# Designing a minibinder against a ribonuclease P protein

The target was the protein component of ribonuclease P, the enzyme that trims the 5′ ends of precursor tRNAs, from a Chloroflexota bacterium.

Target sequence: MVNTLKTSKDFLEVISKGQKYKNSGLIFYFLKNNSEEFKLGISIKKKTGNAVYRNKLKRQIKNAIKLNLRQLNGFDIVIVNYEERLEPIKYKELILVFEKFFRKVKSF

The site combined a target helix bearing S8, F11, L12 and I15 with strands bearing Y29, S43 and V80, and it was bordered by lysines. The binder was a helical protein of 85 residues.

Starting binder sequence: QDELTRRARRYIRRERREEDDEGGEQAFGEIAALLYADAELAPGSEAAERLLSAIREYARNGPTSRRERVVFLERLLRIYEEMLQ

All structures and binding outcomes here were computed, and none was measured. Each mutant was built on the running best and compared with it.

## The target's helix and the binder's periphery

The first mutation was Y58F, in binder helix 3, where the tyrosine hydrogen-bonded to target S8 and packed against L12. The bottom line was improved predicted binding, and Y58F became the running best. Phenylalanine kept the L12 contact, and binder A59 also settled against that leucine. The hydroxyl's bond to S8 was apparently dispensable.

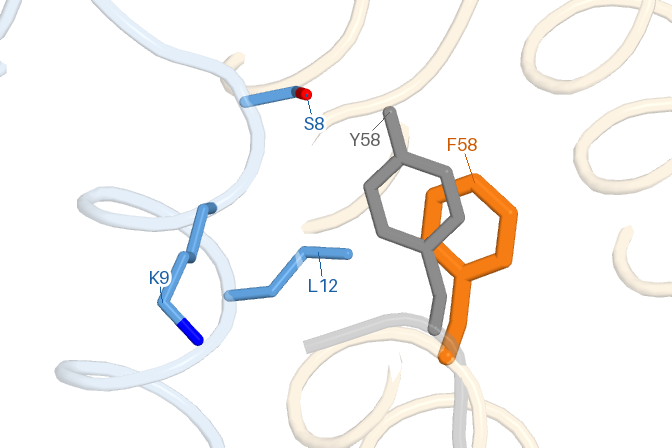
Y58F beside target S8, K9 and L12, with the old side chain gray, the new one orange and target residues blue. The close-ups each come from a single predicted structure, whose polar contacts are dashed; some don't hold up in repeat predictions, and the text doesn't count them.

E25G removed a helix 2 side chain from a residue that lay against target T7 and hydrogen-bonded to the S8 backbone. Predicted affinity was severely compromised. No reliable bound arrangement emerged, so the contacts could not show why, though this version of the binder may have depended on that anchor.

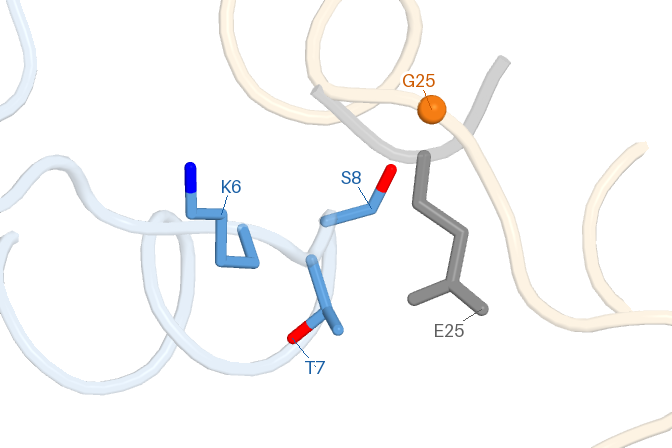
E25G with target K6, T7 and S8.

R10Y, in helix 1, replaced an arginine that sat near the like charge of target K46. This mutant was predicted to bind less strongly than the running best. The tyrosine found no lasting partner, although binder E3 gained contact with target K45. Relieving the apparent repulsion was not enough, and the contacts left the decline unexplained.

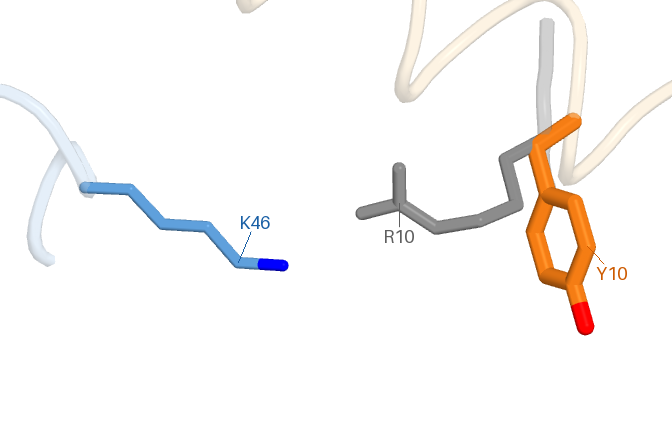
R10Y near target K46.

R69Q altered a helix 4 arginine that only grazed target S8. The net result was poorer predicted binding, and the binder could not be placed with confidence. So marginal a contact hardly accounted for this; the arginine may have helped support the binder's own fold.

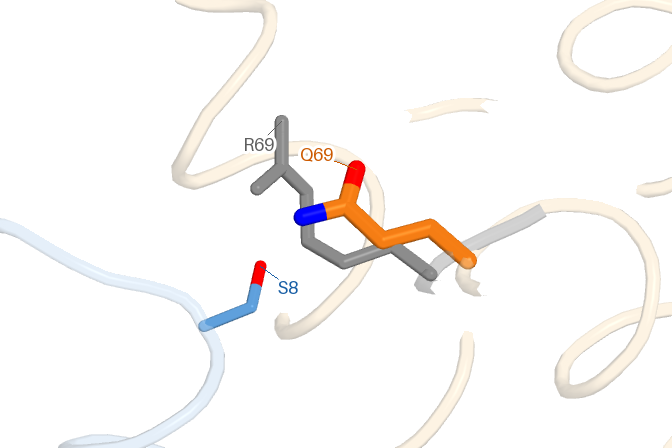
R69Q near target S8.

## The strand at target S43 and the flanking lysines

L4F/R7F/E30V changed helices 1 and 2 together. Binder L4 had no stable target contact, R7 hydrogen-bonded to the backbone of target I44, and E30 packed against F11 and S43, with a backbone hydrogen bond to the serine. Modelled affinity fell sharply, and no dependable complex was obtained. Valine is a poor helix former and the exposed phenylalanines may have been unwelcome, but no single mutation could be blamed.

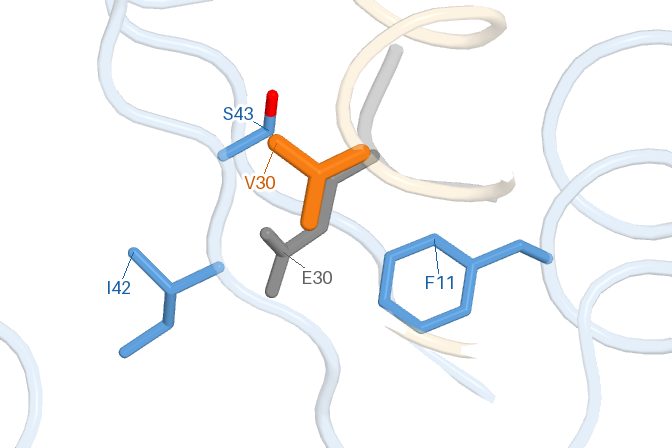
E30V, from the triple mutant, with target F11, I42 and S43.

L34Q replaced a helix 2 leucine that rested on target S43, I44 and K45. The mutant was predicted to bind far more strongly and became the running best. Glutamine hydrogen-bonded to both the side chain and backbone of S43 while packing against K45 and V80. Nearby contacts shifted too: binder I55 moved from target L12 to I15, and R7 lost its bond to I44. An amide can donate and accept hydrogen bonds, so it probably satisfied polar groups on the strand that leucine had merely covered.

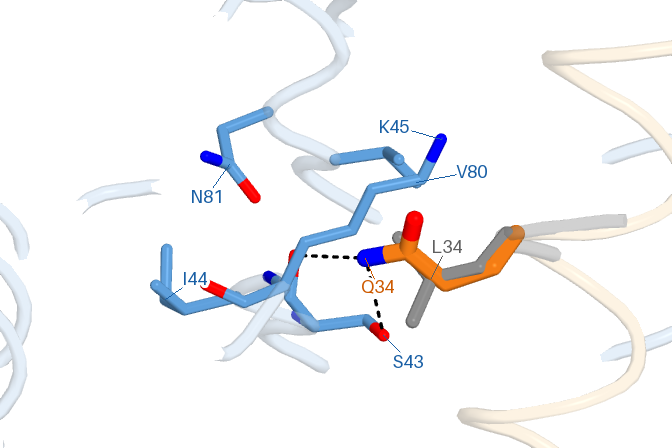
L34Q among target S43, I44, K45, V80 and N81.

E3Q/F28I/L41A came next. Binder E3 touched target K46 and K47, F28 lay on S8 and L12, and L41 lay on K22 and Y82. The upshot was much poorer predicted binding. Q3 held on to K47 alone, I28 no longer reached L12, and A41 had no persistent contact. Shrinking the hydrophobic side chains plausibly loosened the fit, but this mutant could not apportion the loss.

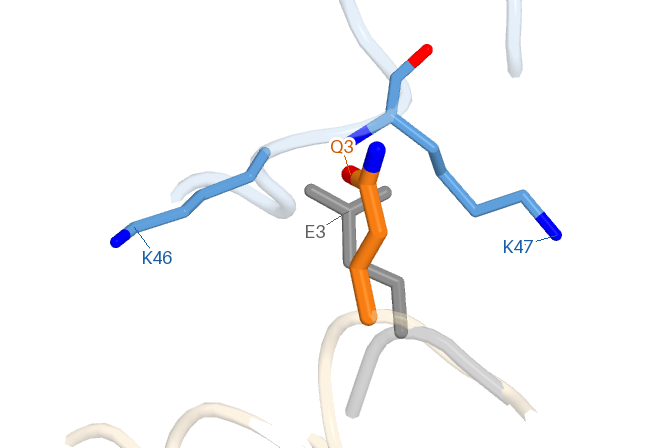
E3Q, from the triple mutant, with target K46 and K47.

R60E reversed the charge of a helix 3 residue that just brushed target K9. Its predicted affinity was greatly reduced. The glutamate formed a salt bridge with target K17, but binder E30 and Q34 lost their backbone-mediated hydrogen bonds with S43. In this background, the peripheral ion pair may have come at the expense of the fit along the strand.

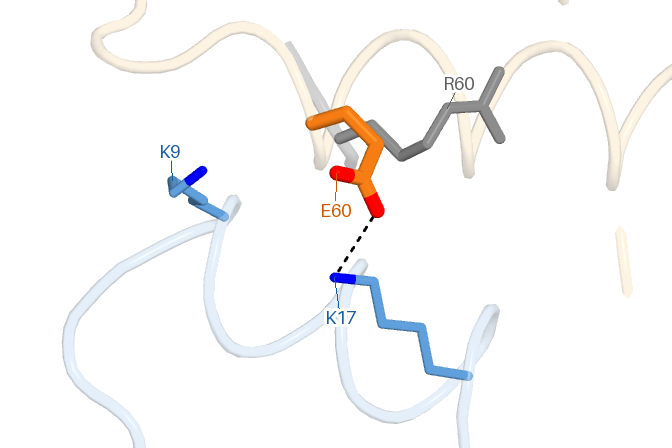
R60E with target K9 and K17.

G29S/Q34M/R56Y involved binder G29, which hardly met target F11; Q34, with its hydrogen bonds to S43; and R56, which leaned on S16. This mutant was expected to bind far less strongly than the running best. S29 packed on target S8 and F11, and Y56 on S16 and K17, while M34 made leucine-like contacts without the hydrogen bonds. That agreed with a preference for an amide at 34, although the other mutations could have contributed.

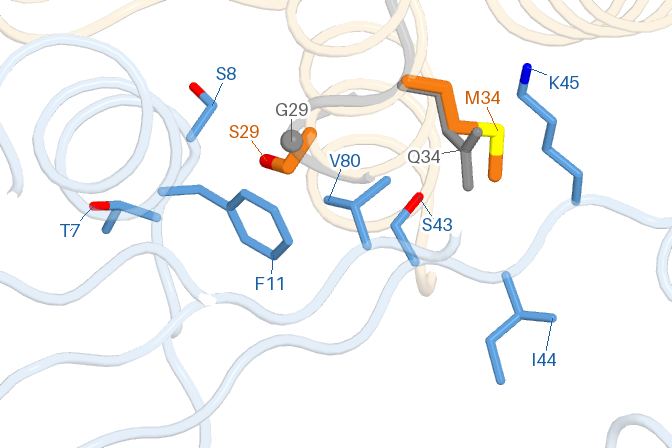
Q34M and G29S with target T7, S8, F11, S43, I44, K45 and V80.

## The surface from target K6 to I15

I55L swapped isomers at a helix 3 position packed against target I15. On balance, predicted binding was poorer. Leucine still touched I15, but binder Q34 lost target V80 and Y36 lost S16, while L52, R56 and F72 gained contacts on the target helix. The different branching may have nudged the binder into a less favorable seat.

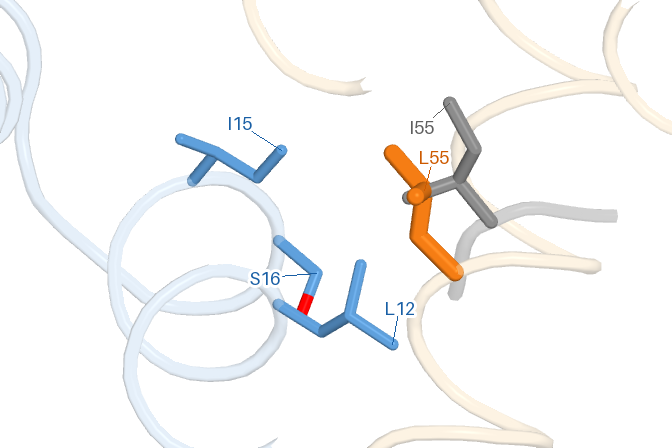
I55L with target L12, I15 and S16.

E25Q neutralized the glutamate that packed on target T7 and by then hydrogen-bonded to both the backbone and side chain of S8. Computed affinity was badly compromised. Q25 retained only a backbone hydrogen bond with S8, and binder Q34 lost its hold on the S43 backbone and V80. A carboxylate suits the backbone NH groups at the start of a helix, and this background seemed to rely on one.

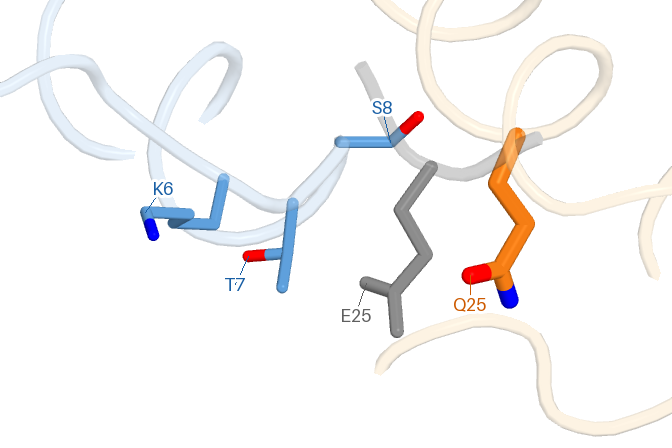
E25Q with target K6, T7 and S8.

R7E/Q26E/F58R spanned helices 1 to 3. Binder R7 only skimmed target S43 and I44, Q26 packed on F11, and F58 packed on L12. The mutant was predicted to bind more strongly and was carried forward as the running best. E7 met target K46, as binder E3 let go of K46 and K47. E26 stayed on F11 and R58 stayed on L12, presumably through its aliphatic stem. The added acids may have suited the lysine-rich surface, but credit belonged to the set as a whole.

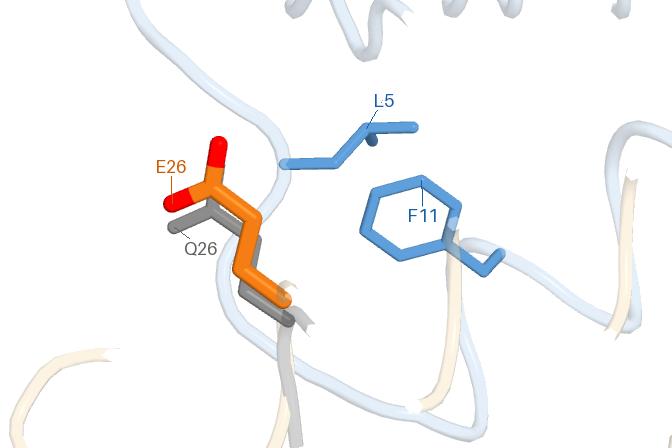
Q26E, from the triple mutant, with target L5 and F11.

E25G was then made in this new background, where E25 still lay on target T7 and hydrogen-bonded to S8. The bottom line this time was essentially unaffected predicted binding, and the running best stood. Glycine made only glancing contacts, but neighboring E26 formed a salt bridge and a backbone hydrogen bond with target K6. That acid, absent when E25G and E25Q fared badly, probably supplied a substitute anchor.

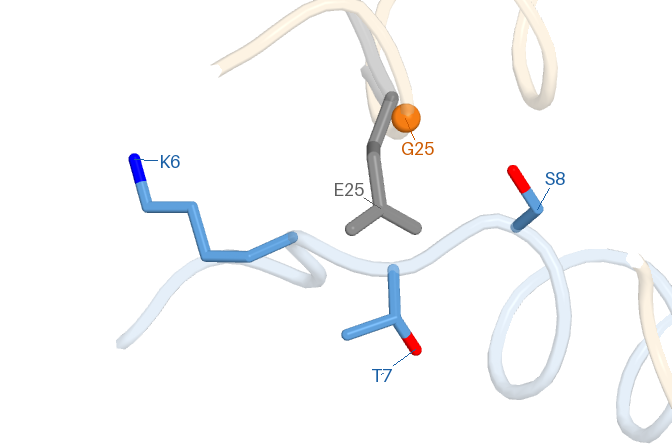
E25G in the E26 background, with target K6, T7 and S8.

## The target's sheet and the edges of the site

Q34P/P63D/F72W altered binder Q34, which hydrogen-bonded to target S43 and packed on K45; loop residue P63, which rested on S8; and F72 in helix 4, which scarcely reached L12. Predicted affinity dropped steeply. P34 kept only the K45 contact, D63 and W72 had no consistent partners, and binder F28 came off target L12. Proline lacks the side-chain amide and disrupts helices, making it a likely culprit, though it was not tested alone.

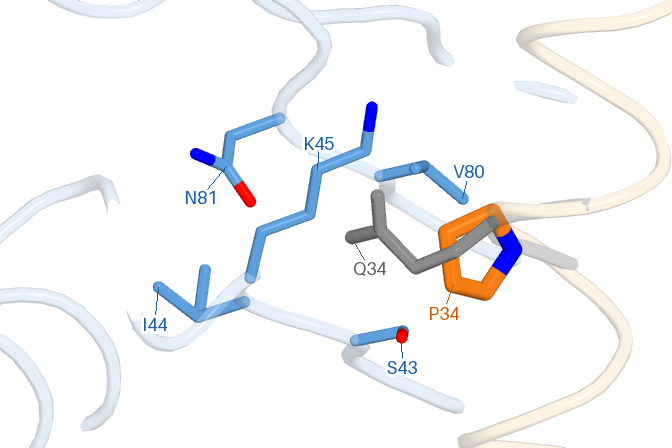
Q34P, from the triple mutant, with target S43, I44, K45, V80 and N81.

R60E was revisited, with the arginine again in only faint contact with target K9. The mutant was predicted to bind about as strongly as the running best and was not kept. E60 again paired with target K17 and also made a backbone hydrogen bond with K9, now without costing contacts elsewhere. Its effect evidently depended on the background, and in neither case did the salt bridge bring a net gain.

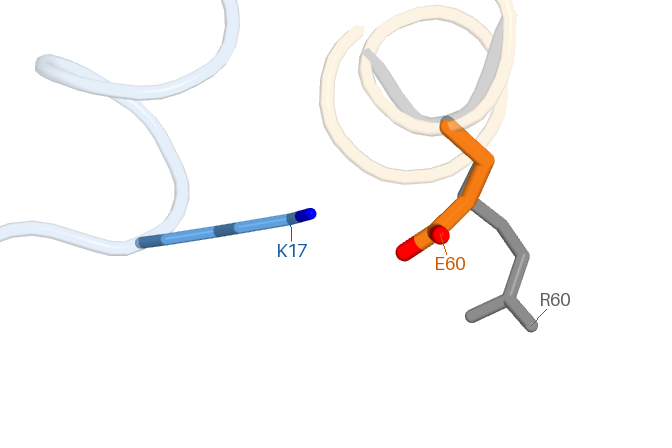
R60E with target K17.

A37T enlarged a helix 2 alanine that lay just within reach of target I27, Y29 and V80. Overall, predicted binding was little changed, and alanine stayed. Threonine hydrogen-bonded to Y29 and packed on V80 and Y82, but binder E40 lost its own bond and packing with Y29. The new contacts seemed to be an exchange of roughly equal value.

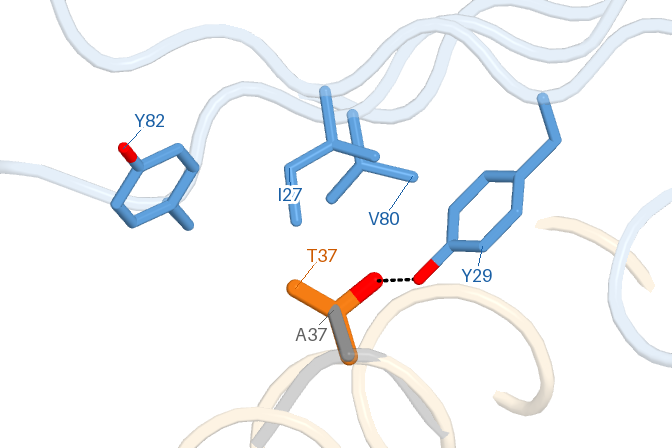
A37T with target I27, Y29, V80 and Y82.

E7Q removed the charge from the helix 1 residue lying against target K46. Modelled affinity was essentially unaltered, so E7 was retained. Glutamine largely withdrew from K46, and binder E3 took over the contact. A negative charge at 7 therefore appeared unnecessary, at least with another acid nearby.

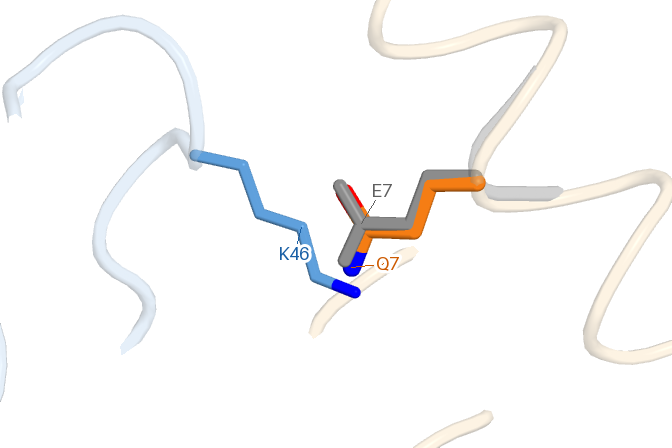
E7Q near target K46.

F28I, on its own, replaced the helix 2 ring that packed against target S8 and L12. This mutant was predicted to bind much less strongly than the running best. Isoleucine kept S8 but lost L12, as it had in E3Q/F28I/L41A, and binder Y36, E40 and P63 also shed packing contacts. The shorter, branched side chain probably could not span this patch, which may explain much of that earlier loss too.

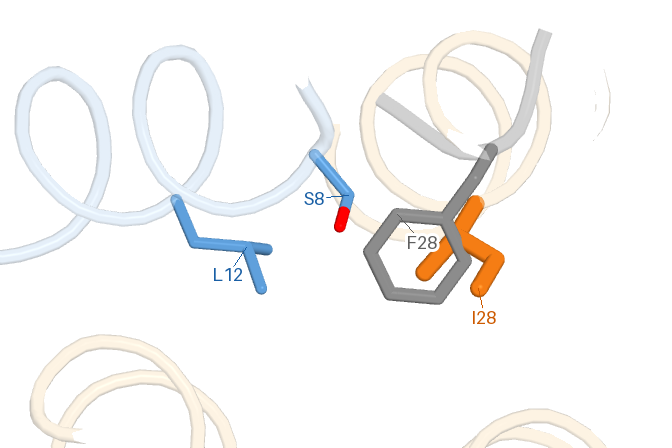
F28I with target S8 and L12.

## What the target asked of a binder

The best design overall carried R7E/Q26E/L34Q/Y58R relative to the start. It was predicted to bind far better than the starting binder, with a confidently modelled interface.

Final binder sequence: QDELTREARRYIRRERREEDDEGGEEAFGEIAAQLYADAELAPGSEAAERLLSAIRERARNGPTSRRERVVFLERLLRIYEEMLQ

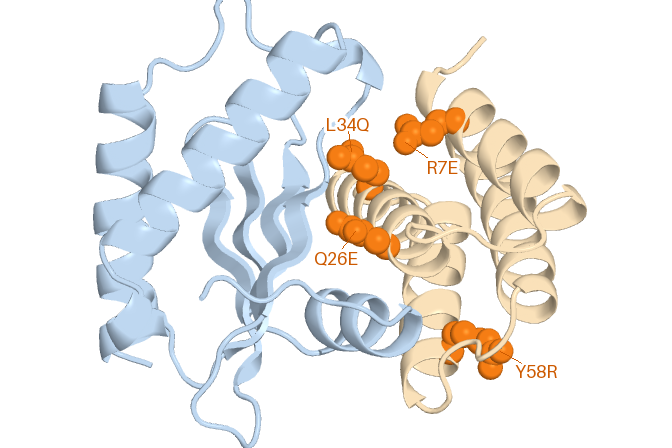
The final complex, with the target pale blue, the binder pale orange and side chains that differ from the start as orange spheres.

The predictions favored an interface centered on binder helix 2, with glutamine at 34 hydrogen-bonding to target S43 and phenylalanine at 28 reaching L12. They also favored an acid near the start of the target helix, either E25 at S8 or, apparently, E26 at K6. On helix 3, isoleucine at 55 suited target I15 better than leucine, while position 58 covered L12 with either a ring or an arginine stem. Binder Y36 on target I15, L41 on Y82, and the salt bridges from E30, D38 and E40 to target K58, K45 and K20 rounded out the modelled interface, though none was tested singly.

The predictions argued against shortening F28, giving up the amide at 34, or removing E25 without a neighboring acid. They also disfavored R10Y and R69Q, although those arginines had little direct hold on the target. An extra salt bridge or hydrogen bond at the edge brought no predicted gain when it displaced other contacts, and a mutation's effect had to be judged afresh whenever the background changed.